The target is a TNase-like domain-containing protein from Clostridium chromiireducens, and the sequence used here may be just one domain of it.

Target sequence: MYEDNNARSAVITNIVDGDTFEADVKLGYGVTVNLRFRIFGINTPEVFGPEKENGIISKEFVVEKFLNRTVTIVNKGLDSFRRNLADVYFDSNGVQASLGELLCTQGLAEHKSYK

The binder is a nanobody, starting from this sequence: QVQLQESGGGLVQAGGSLRLSCAASGRTDSLAIMGWFRQAPGKEREFVAAILWLDGRTYDADSVKGRFAISRDNAKNTVYLQMNSLKPEDTAVYYCAAIRQGYRLTTAESYNYWGQGTQVTVSS

Folding the sequences together gives this model.
């Protein structure tokens, strides 16, 4: 019996801000769809308003490192605003690494607080 | 804990150059960002420059862009601020700061550790 792990290969096509991106997701059988995702479990500053300077800094880091890059997306479902939530993984010298954790370790995002 | 020690401040003529250093000691292995802020008399502390410690990417305030450059020496746990084409309005106490946990690198409140500051005075 096959169990879907919700992991898909995708190419990041557009960076909206530090925690939000669009990607071409390979669904199998030659089907690719472009979807917008929010990285699960983190927050980055907004790219508008009073946080704009810091938001652009986080966004530009992701643009340089991940735009047009192949990643693995693990779908975590929808949030209350019907946004696709995802864990995002990439290859770092043969080792799987998390984009969300990278951003936090670099000081470009914070972990979302859960009570 | 992390201790930060600035050096290299002083008096310089307008148009001159100065290089500040900031040595970090203690538990430095988890620092994310190091940066420089400055405070002129009667003004709020303002962002000058920062560097992502692990990646090496730098960010400069618009007021100093093209004139100041932050750099690092990871082996010495030290950051530098090269200040060129100095103007009288650059006169301030310059503070080194570091983020261990936080992510708004242009915001002073995000910085966990601060040095005592070094005075830079630019004469006209």
């Amino acid at each position: 019996m096959y169990e879907d792990n919700n992991a898909r290969s995708a190419v990041i096509t557009n960076i909206v801000d530090g925690d939000t991106f669009e990607a071409d997701v390979k669904l199998g059988y030659g089907v690719t769809v472009n979807l917008r995702f929010r990285i699960f479990g983190i927050n980055t500053p907004e790219v508008f308003g009073p946080e704009k300077e810091n938001g652009i800094i986080s966004k530009e880091f992701v643009v340089e490192k991940f735009l047009n890059r192949t990643v693995t997306i693990v779908n975590k479902g929808l949030d209350s605003f019907r946004r696709n939530l995802a864990d995002v993984y990439f290859d770092s010298n043969g080792v799987q690494a998390s984009l969300g954790e990278l951003l936090c370790t670099q000081g470009l995002a914070e972990h979302k607080s859960y009570k | 804990q992390v201790q930060l020690q600035e050096s290299g401040g002083g008096l310089v003529q307008a148009g001159g150059s100065l290089r500040l250093s900031c040595a970090a000691s203690g538990r430095t292995d988890s620092l994310a960002i190091m940066g420089w802020f400055r405070q002129a008399p009667g003004k709020e502390r303002e962002f000058v420059a920062a560097i992502l410690w692990l990646d090496g990417r730098t960010y400069d305030a618009d007021s100093v862009k093209g004139r100041f450059a932050i750099s690092r020496d990871n082996a010495k746990n030290t950051v530098y601020l090269q200040m060129n084409s100095l103007k009288p309005e650059d006169t301030a106490v310059y503070y080194c700061a570091a983020i261990r946990q936080g992510y708004r690198l242009t915001t002073a409140e995000s910085y966990n550790y601060w040095g005592q500051g070094t005075q830079v005075t630019v004469s006209s």

The site combines a helical stretch of the target from Glu51 to Lys65, helical Thr105 and Gln106, and loops at Asn43 to Pro45 and Gly107 to Glu110. Both chains are numbered sequentially, so nanobody positions follow no antibody scheme.

All structures and binding outcomes here are computed predictions, not measurements. Each variant mutates the best nanobody so far, called the template, and is compared with it.

What does Arg104Gly do? In the nanobody's CDR3 loop, Arg104 forms a salt bridge with target Glu51 and rests against Asn54.

Result: Predicted affinity increases, and this becomes the template. Gly104 only grazes the target, while neighboring Tyr103 moves its hydrogen bond from target Glu110 to Glu51. Removing the arginine may let the loop settle more comfortably.

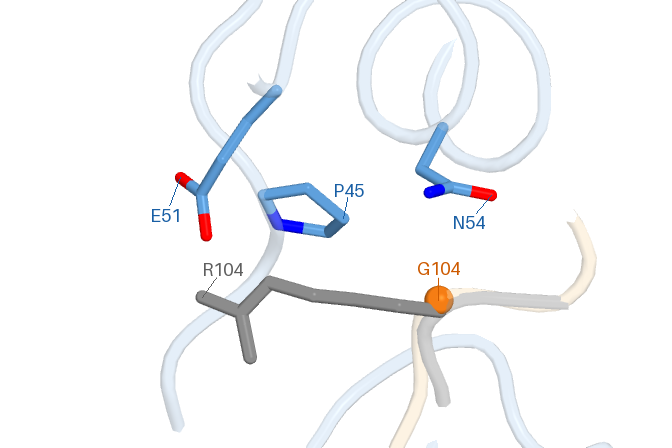
Arg104Gly near target Pro45, Glu51 and Asn54, with the old side chain gray, the new one orange and target residues blue. These views use one predicted model apiece and draw its polar contacts as dashes; only those that persist from model to model count as bonds in the text.

How does Leu52Ile/Tyr103Ile fare? Leu52, in CDR2, lies against target Phe61 and Leu108. Tyr103 covers target Thr44, Pro45 and Leu108 to Glu110, besides bonding to Glu51.

Result: The pair is expected to hurt badly, and no reliable complex emerges. Isoleucine branches near the backbone and has no polar tip, so it could be a poor fit at either position.

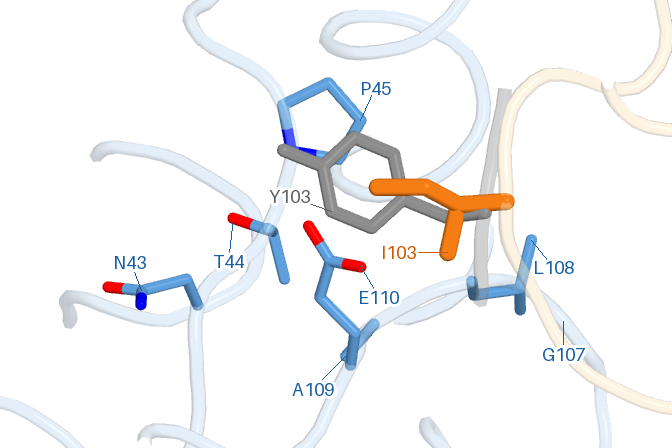
Tyr103Ile near target Thr44, Pro45, Leu108 and Glu110.

What about Ile33Val/Tyr103Arg? Ile33, in CDR1, sits against target Gly107, and Tyr103 spans the two target loops.

Result: Predicted affinity rises, and both mutations are kept. Val33 makes only light contact. Arg103 retains most of the tyrosine's packing, hydrogen bonds to the backbone of target Thr44, and forms salt bridges with Glu51 and Glu110. A positive charge plausibly suits that acidic pair, though either mutation could account for the gain.

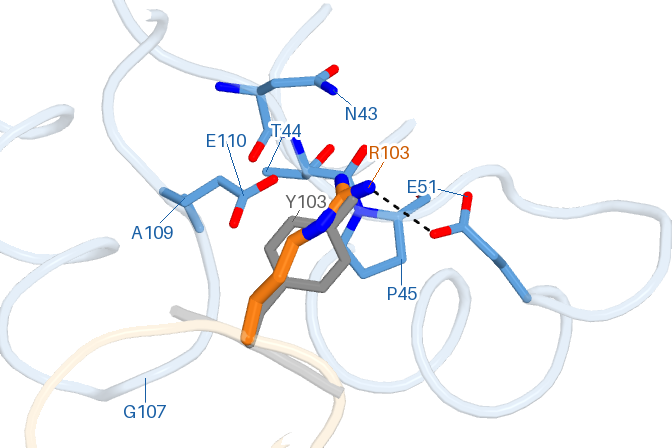
Tyr103Arg near target Thr44, Pro45, Glu51 and Glu110.

What happens with Leu52Met? The leucine meets the hydrophobic side chains of target Phe61 and Leu108.

Result: Predicted affinity decreases sharply. Methionine keeps both partners and reaches target Gln106, but nanobody Asp55 loses contact with Phe61. The longer, more flexible chain may disturb the fit of CDR2.

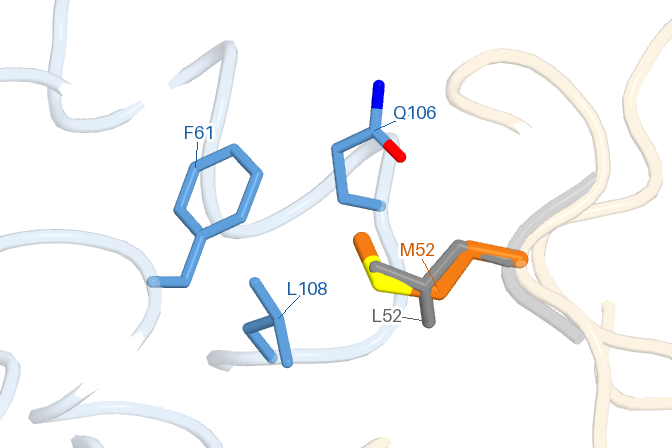
Leu52Met near target Phe61, Gln106 and Leu108.

Where does Ile99Leu/Gln101Arg/Thr106Leu lead? Within CDR3, Ile99 and Gln101 have no consistent target contact. Thr106 touches target Glu53 and Asn54, hydrogen bonding to Asn54 through both backbone and side chain.

Result: The trio is expected to help and enters the template. Leu106 keeps the backbone bond and adds contact with target Ile57, while Leu99 brushes Gly107 and Arg101 finds no lasting partner. Extra hydrophobic packing is a plausible reason, but the three effects are not separated.

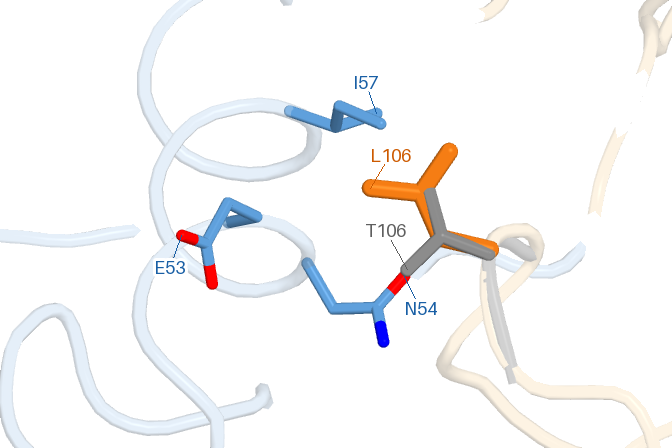
Thr106Leu near target Glu53, Asn54 and Ile57.

What comes of Gly104Gln? The glycine skims target Pro45, Asn54 and Gly107.

Result: Predicted affinity is essentially unchanged, so glycine stays. Glutamine leans on target Pro45 and hydrogen bonds to Asn54. There is evidently room for a side chain, but these contacts bring no clear benefit.

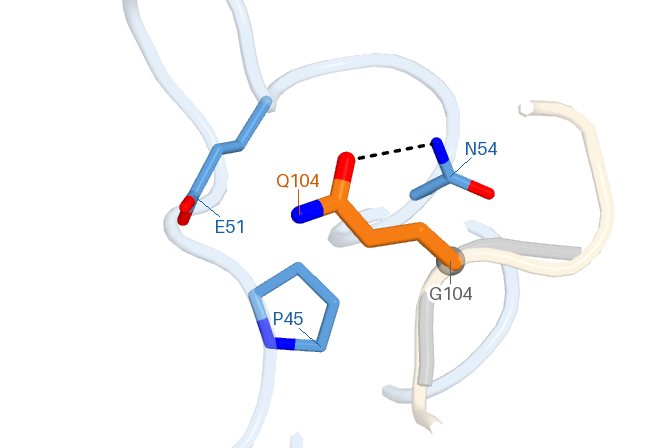
Gly104Gln near target Pro45, Glu51 and Asn54.

How does Asp55Gln/Arg57Tyr/Arg103Tyr compare? In CDR2, Asp55 touches target Phe61 and pairs with Lys65, while Arg57 pairs with Glu64. Arg103 bridges target Glu51 and Glu110.

Result: This combination is expected to hurt considerably. Gln55 hydrogen bonds to target Lys65 and Gln106, Tyr57 lies against Phe61 and Glu64, and Tyr103 bonds to Glu51. All three positions give up salt bridges, which may be costly, although no single mutation can be blamed.

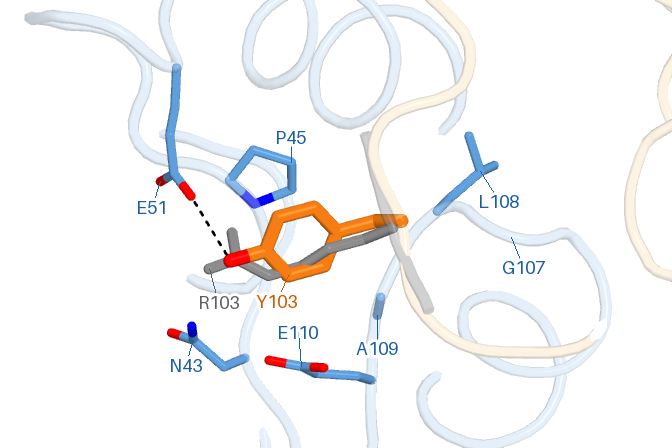
Arg103Tyr near target Pro45, Glu51, Leu108 and Glu110.

What follows from Arg57Lys/Gly102Tyr/Gly104Phe? Arg57 pairs with target Glu64. Gly102 lightly touches the target loop from Gly107 to Glu110, and Gly104 skims Pro45, Asn54 and Gly107.

Result: Predicted affinity falls steeply, with no dependable binding arrangement. Two aromatic rings in place of glycines may crowd the interface or reshape CDR3.

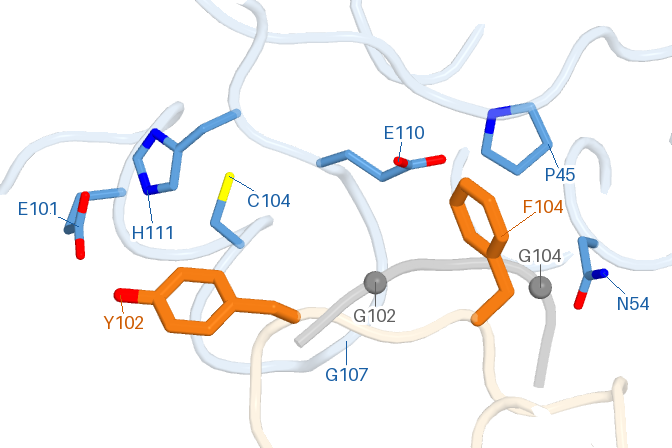
Gly102Tyr and Gly104Phe near target Pro45, Asn54, Gly107 and Glu110.

Does Val33Thr make a difference? The valine just reaches target Gln106 and Gly107.

Result: A large decrease in affinity is predicted. Threonine still grazes target Gln106 but loses Gly107, too small a contact change to explain the drop. Its hydroxyl may be unwelcome where a methyl group used to support the nanobody's loops.

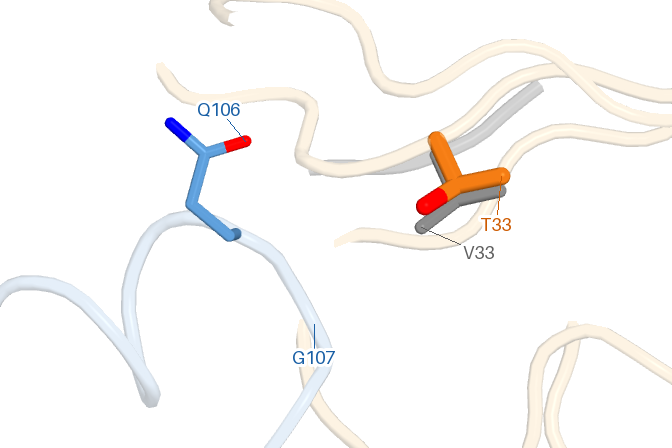
Val33Thr near target Gln106 and Gly107.

And Leu54Ile? This CDR2 leucine makes glancing contact with target Thr105 and Gln106.

Result: The swap is expected to hurt substantially. Ile54 sits more firmly against target Gln106, and nanobody Arg101 gains a salt bridge to target Glu101 and a hydrogen bond to His111. These added contacts do not explain the loss.

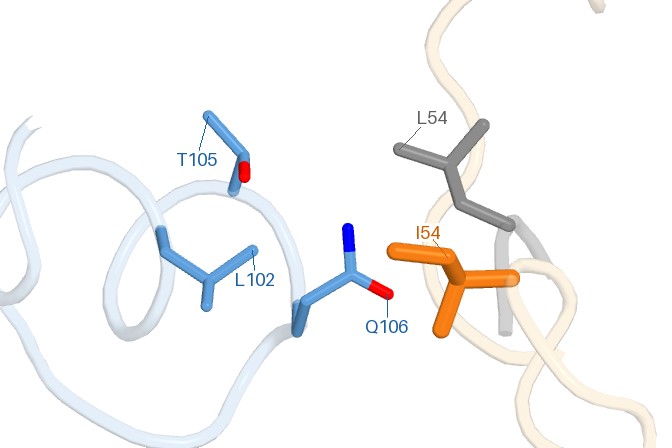
Leu54Ile near target Leu102, Thr105 and Gln106.

What is the effect of Arg103Tyr/Leu106Thr? Arg103 engages target Glu51, Glu110 and the Thr44 backbone. Leu106 lies along target Glu53, Asn54 and Ile57.

Result: Predicted affinity drops markedly. Tyr103 offers a hydrogen bond to target Glu51 in place of the salt bridges. Thr106 regains its side-chain bond to Asn54 but no longer reaches Ile57. Either trade could be responsible.

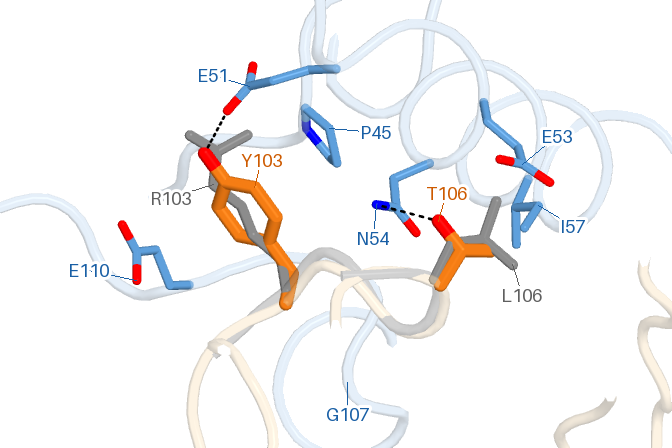
Arg103Tyr and Leu106Thr near target Glu51, Asn54, Ile57 and Glu110.

What does Arg100Val bring? This CDR3 arginine has no persistent contact with the target.

Result: It is expected to help, and Val100 joins the template. Valine also stays clear of the target, and Arg103 loses its bond to the target's Thr44 backbone. The contacts leave the gain unexplained, though a change in the loop's preferred shape is possible.

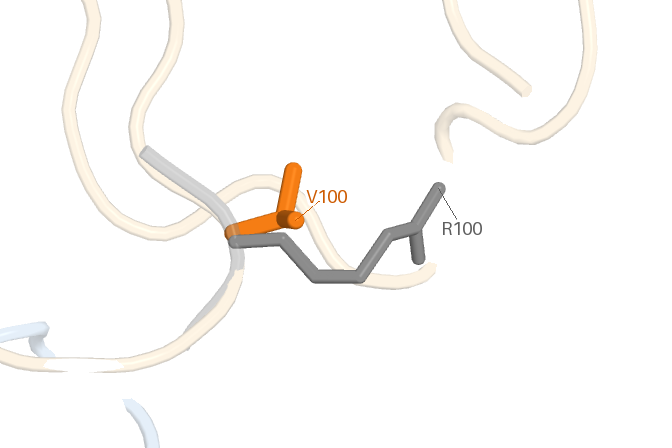
Arg100Val, with no target residue close enough to be drawn.

How does Arg57Tyr/Leu99Ile turn out? Arg57 touches target Phe61 and pairs with Glu64, close to the similarly charged Lys65. Leu99 brushes target Gly107.

Result: Predicted affinity decreases greatly. Tyr57 contacts target Phe61 and Glu64 without a salt bridge, and Ile99 loses touch with the target. Both the missing charge and altered loop packing are candidate causes.

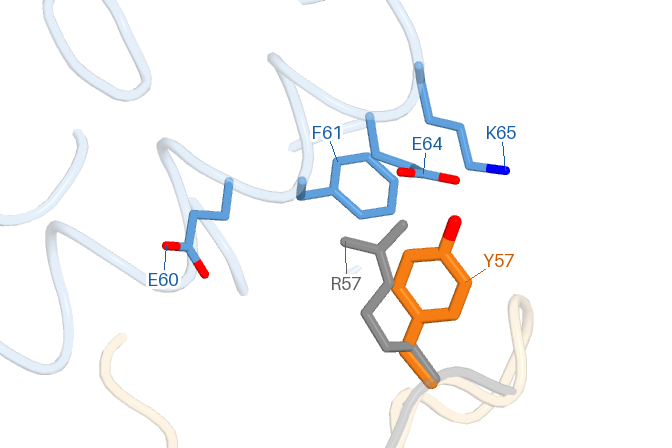
Arg57Tyr near target Phe61, Glu64 and Lys65.

What about Val33Ala/Asp55Glu/Leu106Thr? Val33 grazes target Gln106 and Gly107, Asp55 engages Phe61 and Lys65, and Leu106 covers Glu53, Asn54 and Ile57.

Result: Together they are expected to hurt severely. Glu55 preserves both contacts, and Arg103 gains a bond to the backbone of target Asn43. However, Ala33 loses contact and Thr106 again misses Ile57, so reduced hydrophobic packing may be the problem.

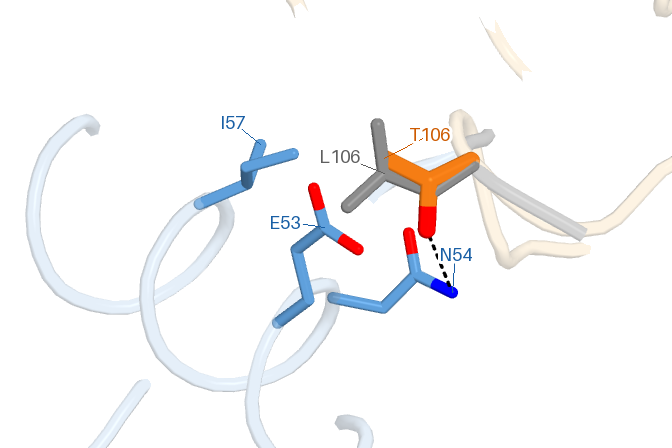
Leu106Thr near target Glu53, Asn54 and Ile57.

What does Arg103Tyr do alone? The arginine lies across both target loops and pairs with Glu51 and Glu110.

Result: Predicted affinity holds about level, and arginine stays. Tyrosine covers the same target residues and hydrogen bonds to Glu51, so reach and a polar tip may matter more than charge. This shifts suspicion to the accompanying mutations in earlier variants with Arg103Tyr, although those used different templates.

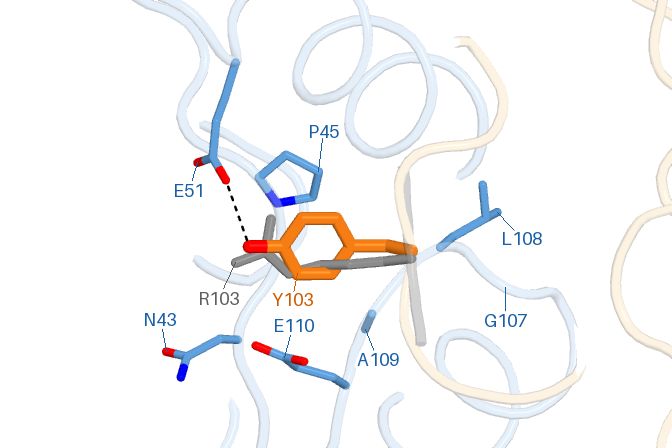
Arg103Tyr near target Pro45, Glu51, Leu108 and Glu110.

How about Asp55Asn? The aspartate rests on target Phe61 and forms a salt bridge with Lys65.

Result: Predicted affinity decreases. Asparagine loses the bridge and only grazes target Phe61 and Gln106, though Arg103 regains its bond to the Thr44 backbone. Since the two side chains are similar in size, the negative charge probably matters.

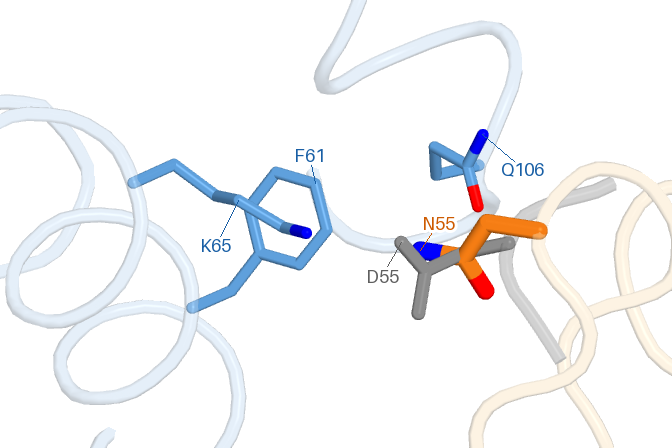
Asp55Asn near target Phe61, Lys65 and Gln106.

What happens with Arg57Lys? The arginine contacts target Phe61 and pairs with Glu64, near Lys65.

Result: Little change in affinity is expected, and the template stands. Lysine keeps the positive charge but makes only faint contact with target Glu64, suggesting that a stable salt bridge is dispensable here.

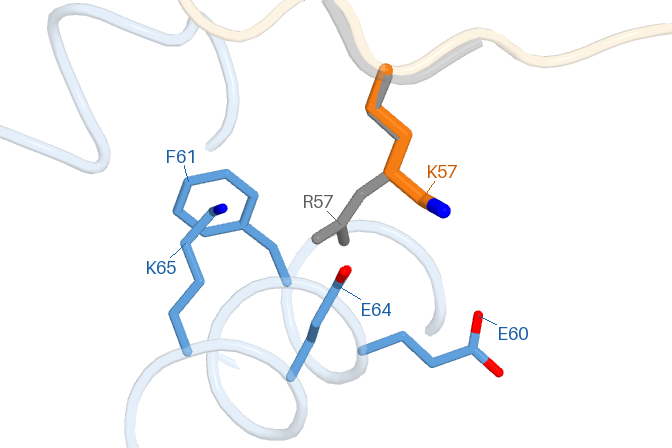
Arg57Lys near target Phe61, Glu64 and Lys65.

The best design carries Ile33Val/Ile99Leu/Arg100Val/Gln101Arg/Tyr103Arg/Arg104Gly/Thr106Leu. Its interface is modelled with confidence, and its predicted affinity is far higher than that of the starting nanobody.

Final sequence: QVQLQESGGGLVQAGGSLRLSCAASGRTDSLAVMGWFRQAPGKEREFVAAILWLDGRTYDADSVKGRFAISRDNAKNTVYLQMNSLKPEDTAVYYCAALVRGRGLLTAESYNYWGQGTQVTVSS

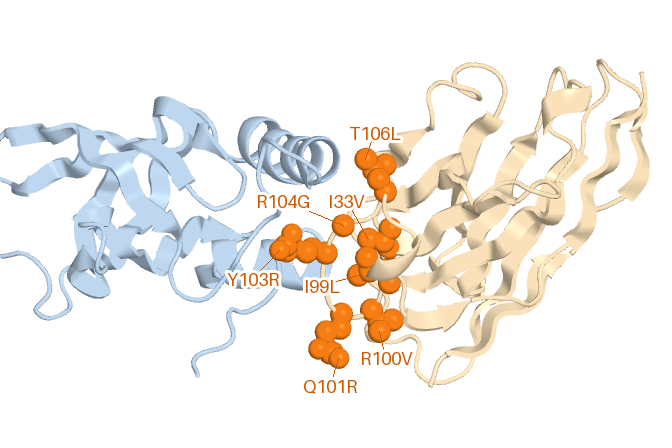
The final complex, with the target pale blue, the binder pale orange and side chains that differ from the start as orange spheres.

So what does this target want? In CDR2, the predictions favor Leu52 against target Phe61 and Leu108, a negatively charged Asp55 facing Lys65, and arginine or lysine at 57 near Glu64. Nanobody Tyr59 adds packing on target Ile57.

In CDR3, they favor a long side chain with a polar tip at 103, either arginine or tyrosine, spanning the target loops and reaching Glu51. Nanobody Leu105, Leu106 and Thr107 hydrogen bond to target Asn54, and both leucines cover Ile57. Glycine or glutamine suits position 104, and valine is preferred to arginine at 100.

The predictions argue against methionine at 52, threonine at 33, isoleucine at 54 and asparagine at 55. Tyrosine at 57, a return to threonine at 106, and aromatic rings at 102 and 104 also look unfavorable, though they were tested only alongside other mutations.